# Interface substitutions in a nanobody against a bacterial tetratricopeptide repeat protein

Target, a bacterial tetratricopeptide repeat protein: MSTETHTNASEEPVQASVSLGVADLLKEGDGLAREKKWSEALERYRAAVAFEPANAHIHFLIGSCHFKLNEGPQAREALFRAVSLDPANEKIRTWIYRITGMYPGGQVPEA

Starting nanobody, numbered sequentially: DVQLVESGGGLVQPGGSLRLSCAASESFSSLNVMAWYRQGPGEQRELVAVILSGRAGYYADSVKGRFTISRDNAKNMVYLLMSNLRPEDTAVYYCNRDWDGPWGQGTQVTVSS

The two are predicted to dock like this:
């Protein structure tokens, strides 16, 4: 029964030997985002970016959560950081244009 | 802007323990992520541990099994309990919210026999 992966219902003290990292945080965040729990997803993504501050995708996820929370300035800051880390990423550039009216690099996306 | 003050560092022998504290000038939101970082001599600052608002802790591999992050939201405090300290844990330790700056002065931990 797959509940073996869910048998951890007891409140054991947090064991420092349990190695949870960025992949676990991203998986948790993605699950929360699918449930539209944007603030909780954002919490996971912010922890993940602390482990990998140069990961453009995580900054993009942070910006997306802030956008869903109607937190425009924070969304812009995160998306601009994402594009600075991955300038060729058209999805990030398109999101910035959609939110701010500015296309990083000065070129308007093709129709 | 939240002011964060680190304390509790000192000189300790290998195998020893220390408890670092991080005090905030205003209330932590239960939604805030808090973290401890460290910077050794001539090294880049590295993440040590992260704690979520729900008190789940996540750790760098270099400290797993030895360090424990915790928080007390009523007191606006974050703690790092360091056990079985090694010379390579020698660093200035910083706490921060959501990995953003600005950084405080930190607290020095020196592990030496």
């Amino acid at each position: 029964m797959s509940t073996e992966t869910h048998t951890n219902a007891s409140e054991e003290p947090v064991q420092a030997s349990v190695s949870l990292g960025v992949a676990d945080l991203l998986k948790e965040g993605d699950g929360l985002a699918r449930e539209k729990k944007w603030s909780e997803a954002l919490e996971r993504y912010r922890a993940a970016v602390a482990f990998e501050p140069a990961n453009a995708h995580i900054h993009f996820l942070i910006g997306s959560c802030h956008f869903k929370l109607n937190e425009g300035p924070q969304a812009r800051e995160a998306l601009f950081r994402a594009v600075s880390l991955d300038p060729a990423n058209e999805k990030i550039r398109t999101w910035i244009y959609r939110i701010t009216g500015m296309y990083p690099g000065g070129q308007v996306p093709e129709a | 802007d939240v002011q964060l003050v680190e304390s509790g560092g000192g000189l300790v022998q290998p195998g020893g323990s220390l408890r670092l504290s991080c005090a905030a000038s205003e209330s932590f939101s239960s939604l805030n992520v808090m973290a401890w970082y460290r910077q050794g001599p001539g090294e880049q600052r590295e993440l040590v541990a992260v704690i979520l608002s729900g008190r789940a802790g996540y750790y760098a591999d270099s400290v797993k099994g030895r360090f424990t992050i915790s928080r007390d939201n009523a007191k606006n405090m974050v703690y790092l309990l360091m056990s079985n300290l090694r010379p390579e844990d020698t660093a200035v330790y910083y706490c921060n919210r959501d990995w953003d700056g600005p950084w405080g002065q930190g607290t020095q931990v020196t592990v030496s026999s």

All structures and effects on binding are computed estimates, presumably reasonable but never measured.

## CDR2 and its neighbouring loops

Candidate 1 introduces S53G and Y58M into CDR2 of the starting binder, which has no reliable pose from which to read contacts. Its predicted classification is affinity-reducing. The variant also lacks a dependable pose, so the cause is unclear.

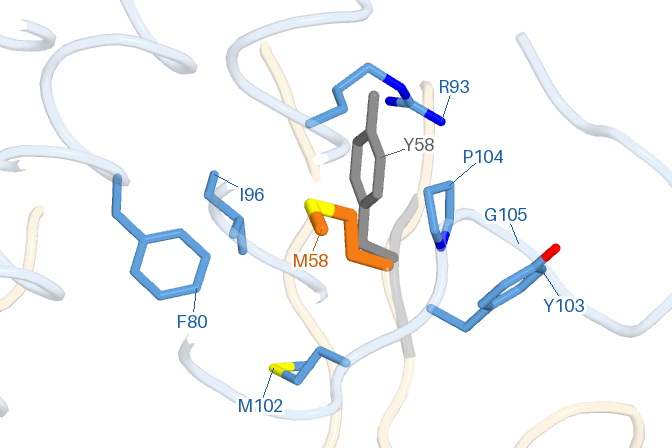
Y58M near target F80, I96 and Y103, with the old binder laid onto the new pose (old side chain gray, new orange, target residues blue). These views use one predicted model apiece and draw its polar contacts as dashes; the text goes by what most predictions agree on, which may be fewer bonds.

Candidate 2 pairs Y58M with Y59R, replacing adjacent tyrosines whose partners are unknown. Assuming the binder acquires both, the complex is expected to be less stable. No trustworthy contacts emerge to explain this.

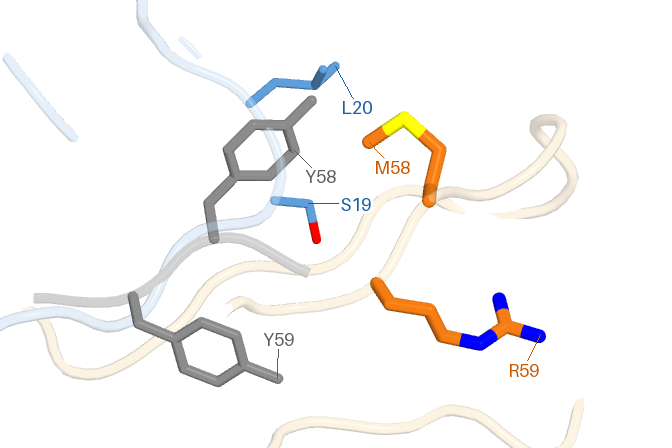
Y58M and Y59R near target S19 and L20, with the old binder laid onto the new pose.

Candidate 3 alters all three CDRs of the same unplaced binder through L31N, Y58I and D98E. Against the starting sequence, predicted binding is weaker. Placement remains uncertain, and no single substitution can be blamed.

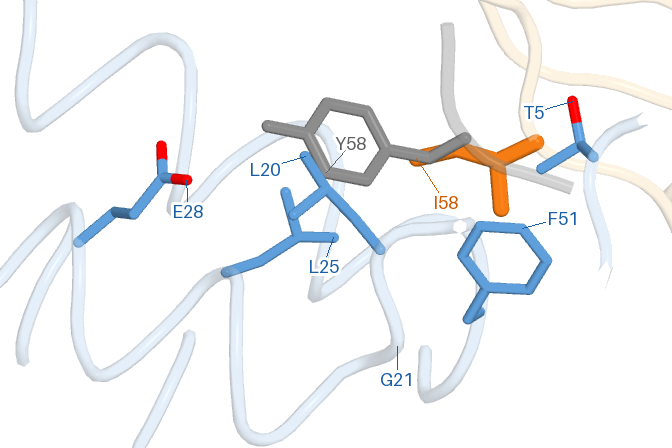
Y58I with target L20, L25, E28 and F51.

Candidate 4 adds a methyl group at each of two positions without assigned contacts, through V33I in CDR1 and S53T in CDR2. The prediction classes the pair as strongly affinity-enhancing. A defined pose appears, in which both residues rest against target E43 and binder T53 hydrogen-bonds to it through backbone and side chain. The added bulk may seat these donors against the glutamate, although the substitutions are not tested separately. Both enter the parent sequence, the best design so far, on which subsequent candidates are built.

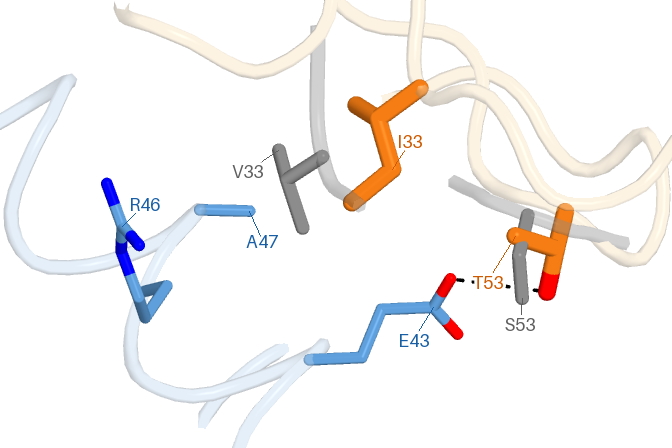
V33I and S53T with target E43, R46 and A47.

Candidate 5 carries I33F, Y58D and Y59G. In the parent sequence, I33 touches target E43, while Y58 lies against target L20, L25, E28 and F51 and hydrogen-bonds to E28. Binder Y59 touches target S19 and pairs with the L20 backbone. With these substitutions, the modelled complex is far less stable and loses its defined pose. Aspartate may be a poor match for both the nonpolar patch and the acidic target E28.

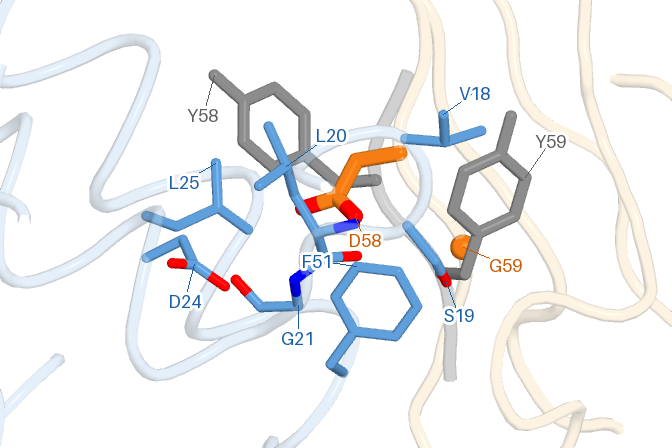
Y58D and Y59G laid onto the earlier pose, near target S19, L20, L25 and F51.

## CDR3 and the CDR2 contacts

Candidate 6 applies S29F, A56S and D98L to residues without persistent target contacts. Relative to the parent sequence, predicted binding is stronger. Binder L98 now covers target A47 and A50, while F29 and S56 find no lasting partner. Binder Y58 loses contact with target F51, and binder W99 with target R46 and A47. Leucine plausibly suits the alanine surface better than a carboxylate, but its effect is not isolated. All three substitutions are carried forward.

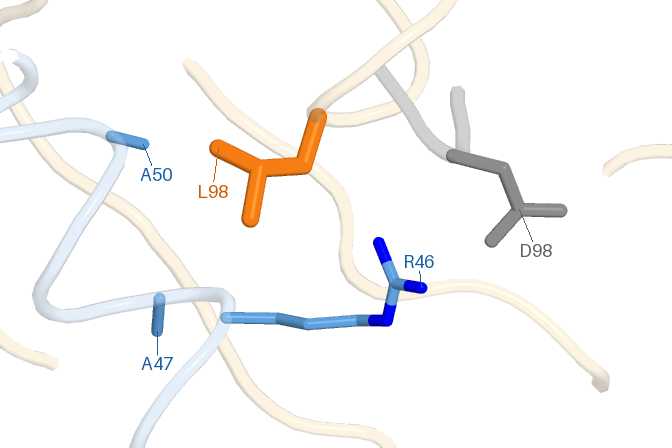
D98L near target R46, A47 and A50, with the old binder laid onto the new pose.

Candidate 7 combines T53V and L98G, removing the hydroxyl bonded to target E43 and the side chain covering target A47 and A50. Its computed classification is strongly affinity-reducing. Binder V53 keeps the backbone bond and packing, but G98 only grazes target R46 and A50. The pose shifts, bringing binder I33 against target R46 and A47, and binder V50 against A47. Binder Y58 stops packing against target E28, and binder G65 loses its backbone bond to target S19. Either deletion of side-chain contact could drive this rearrangement.

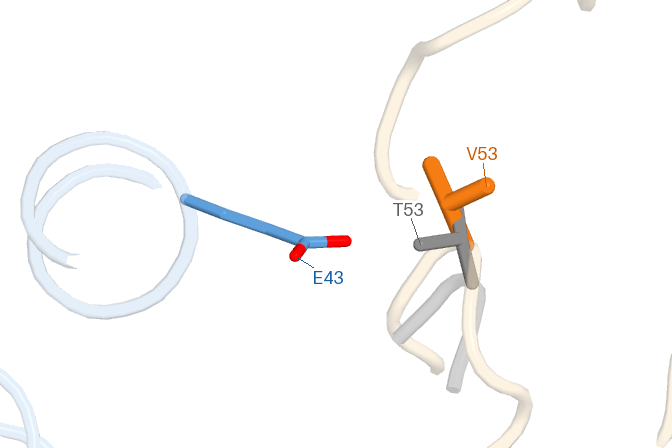
T53V with target E43.

Candidate 8 introduces T53N, Y58W and Y59M where the binder hydrogen-bonds to target E43, E28 and L20, respectively. Should the binder acquire all three, the complex is predicted to be much less stable. No reliable pose remains, perhaps because asparagine and tryptophan cannot reproduce the geometry of the original hydroxyls.

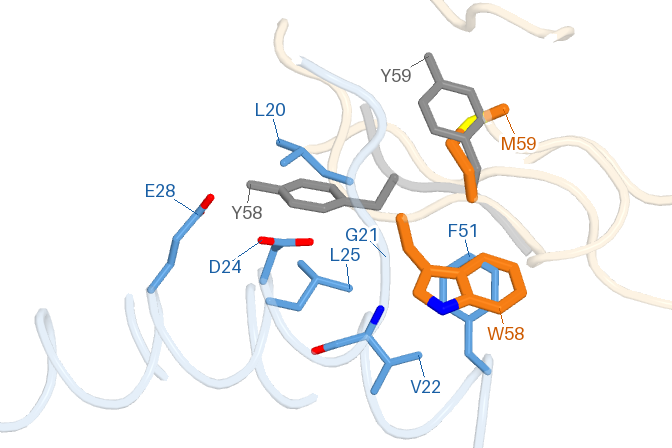
Y58W and Y59M laid onto the earlier pose, near target L20, L25, E28 and F51.

Candidate 9 makes I33Q, at a residue touching target E43, and G57S, at one skimming target L20. Versus the parent sequence, modelled binding is far weaker. Binder Q33 still touches E43 and adds a hydrogen bond to it, and S57 remains marginal, but binder T53 loses its backbone bond to E43. Glutamine may compete for the carboxylate, so that a new hydrogen bond displaces an existing one.

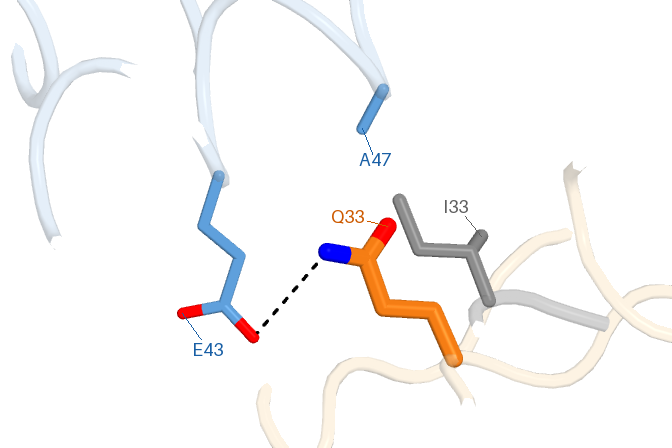
I33Q with target E43 and A47.

Candidate 10 combines T53K and Y59L at residues bonded to target E43 and the L20 backbone. The pair is classed as affinity-reducing in the prediction. Both backbone bonds survive and binder W99 regains target R46, but K53 lacks threonine's side-chain bond and packing. Opposite charge apparently does not replace a short, well-placed hydroxyl, though Y59L may contribute.

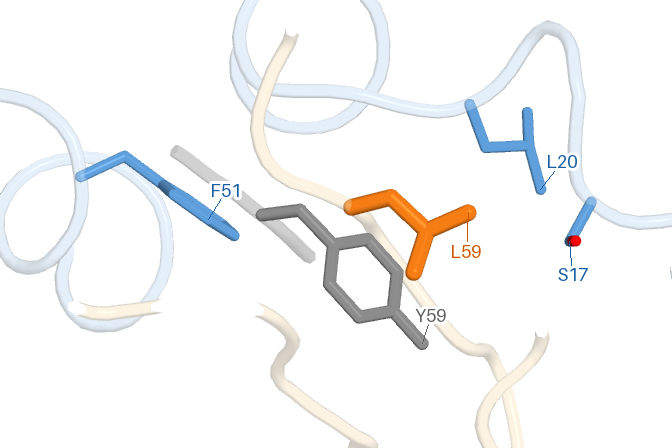
Y59L with target S17, L20 and F51.

Candidate 11 carries Y59N, at the backbone link to target L20, and L98Y, over target A47 and A50. Given both substitutions, the complex is expected to be far less stable. Binder N59 keeps the link and adds a bond to the backbone of target V18, a residue that binder T68 now touches. Binder Y98 meets target R46, V49 and A50, and binder I33 reaches A47, but the bond from binder G65 to target S19 disappears. The added contacts may reflect a less suitable fit.

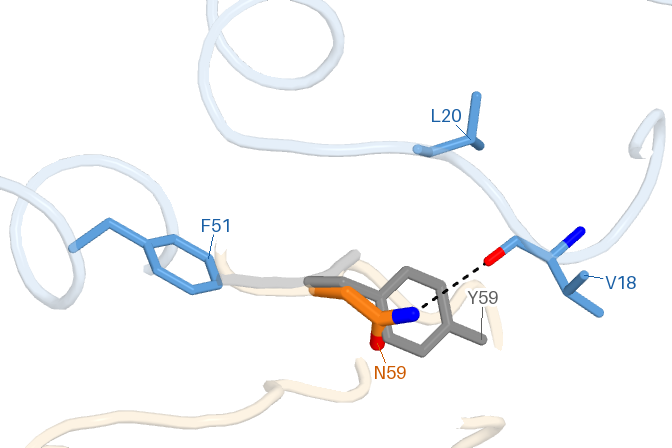
Y59N with target V18, L20 and F51.

## Along the CDR2 face

Candidate 12 joins T53K, at the contact with target E43, to Y58M, at the contact with target L20, L25 and E28. Compared with the parent sequence, predicted binding is much weaker, and the pose becomes uncertain. Because T53K retains a pose alongside Y59L, losing the ring and hydroxyl of binder Y58 probably adds to the damage.

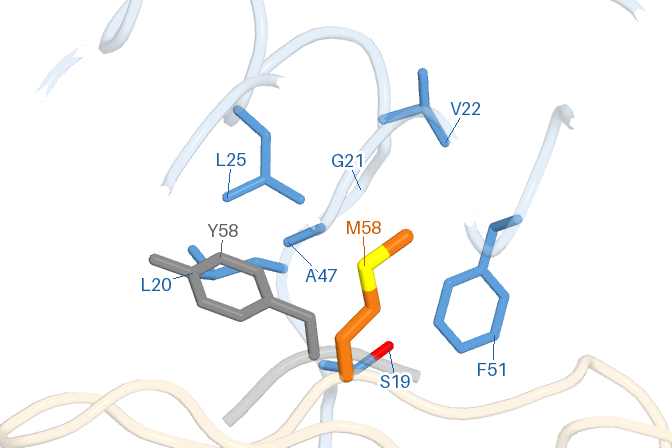
Y58M with target L20, L25, A47 and F51.

Candidate 13 introduces V50Y and G57W, where the valine contacts target F51 and the glycine brushes target L20. Its predicted classification is strongly affinity-reducing. There is no dependable pose to inspect, but large rings may crowd sites that previously held small residues.

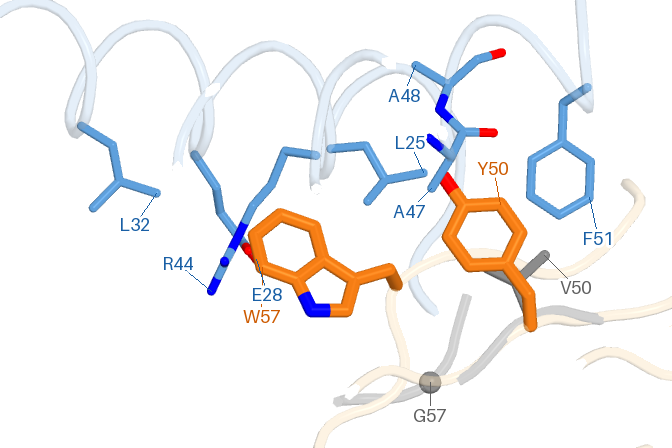
V50Y and G57W laid onto the earlier pose, near target L25, E28, R44 and F51.

Candidate 14 makes G57A and Y59M, changing the glycine that grazes target L20 and the tyrosine paired with its backbone. If the binder takes both, the computed complex is much less stable. Binder A57 only skims target V18, and M59 only skims target L20 and F51. The backbone bonds to target L20 and S19 are both lost, suggesting that this loop no longer aligns with the binder.

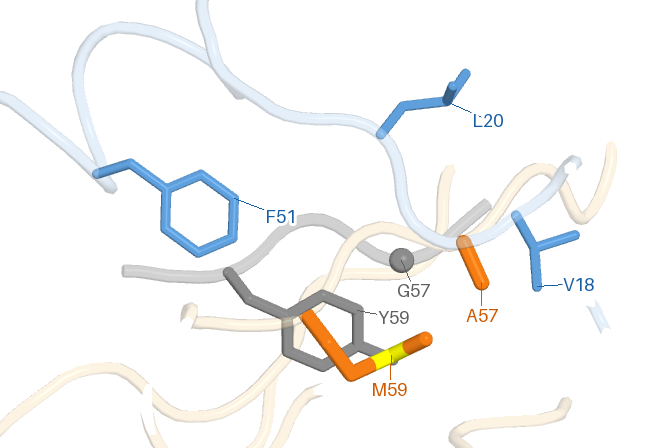
G57A and Y59M with target V18, L20 and F51.

## The periphery and the helix-facing residues

Candidate 15 removes two large side chains through L31G and W99G, neither of which consistently touches the target. Against the parent sequence, computed binding is stronger. Neither glycine makes a lasting contact, so the contacts do not explain the gain. Both substitutions are carried forward.

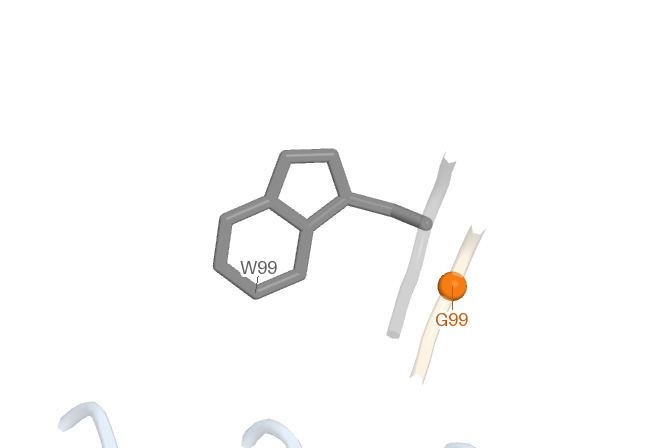
W99G, with no target residue close enough to draw.

Candidate 16 combines I33R, V50G and L52F. In the parent sequence, I33 touches target E43, V50 touches target F51, and L52 lies along target E43 and R44. The modelled classification is strongly affinity-reducing, with no credible pose. Changing charge and size together probably disrupts this aliphatic surface, but individual effects cannot be separated.

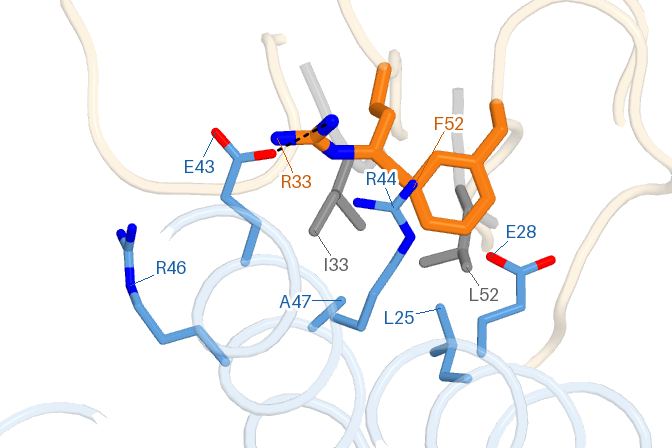
I33R and L52F with target E43, R44, R46 and A47.

Candidate 17 removes two charges through R55G and D100G, both at positions without a steady target partner. Assuming the binder acquires them, the complex is predicted to be about as stable as before. The glycines likewise lack persistent contacts, consistent with a minor role for these sites. The parent sequence is retained.

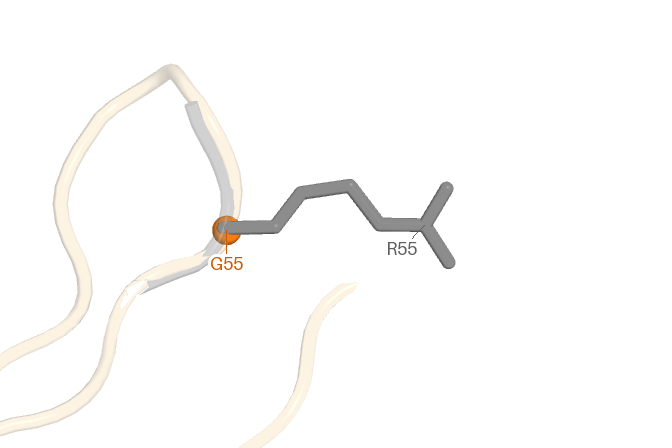
R55G, with no target residue near enough to show.

Candidate 18 pairs L52S with Y59H, replacing the leucine against target E43 and R44 and the tyrosine linked to target L20. Versus the parent sequence, expected binding is far weaker. The binder cannot be placed reliably, possibly because serine is too small and polar to reproduce leucine's packing, although histidine may also contribute.

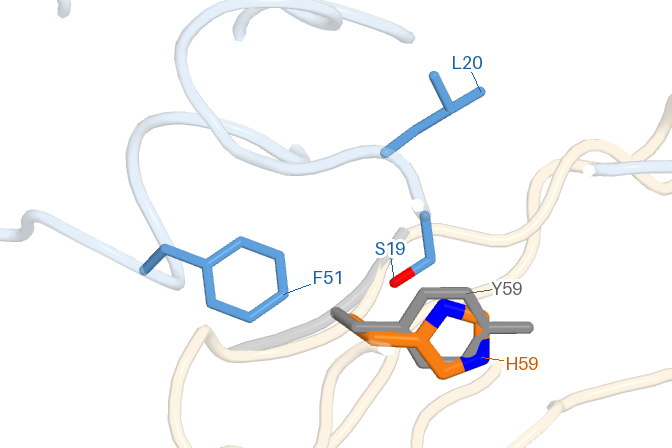
Y59H laid onto the earlier pose, near target S19, L20 and F51.

## The whole interface

The best design is candidate 15, which carries S29F, L31G, V33I, S53T, A56S, D98L and W99G. Its interface is confidently modelled, and its predicted binding is far stronger than that of the starting nanobody.

Final sequence: DVQLVESGGGLVQPGGSLRLSCAASESFFSGNIMAWYRQGPGEQRELVAVILTGRSGYYADSVKGRFTISRDNAKNMVYLLMSNLRPEDTAVYYCNRLGDGPWGQGTQVTVSS

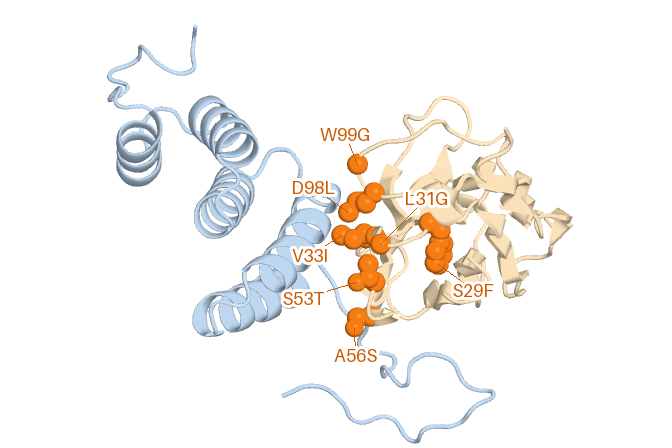
The final complex, with the target pale blue, the binder pale orange and side chains that differ from the start as orange spheres.

The predictions favor a binder that surrounds target E43 with a short hydrogen-bonding side chain, T53, and the aliphatic I33 and L52. Further along that helix, they favor nonpolar cover: binder L98 on target A47 and A50, framework L47 on target A50 and F51, and binder V50 and A60 on F51. Binder Y58 supplies a ring for target L20 and L25 and a hydroxyl for target E28. The backbones of binder Y59 and G65 hold the target loop at L20 and S19.

The predictions disfavor variants with polar or aromatic residues at binder position 33, replacements for L52, T53, Y58 or Y59, larger residues at 57, or glycine or tyrosine at 50 or 98. Because substitutions are always tested in combination, these preferences are inferences. Overall, the predictions favor preserving the existing hydrogen bonds over adding contacts at their expense.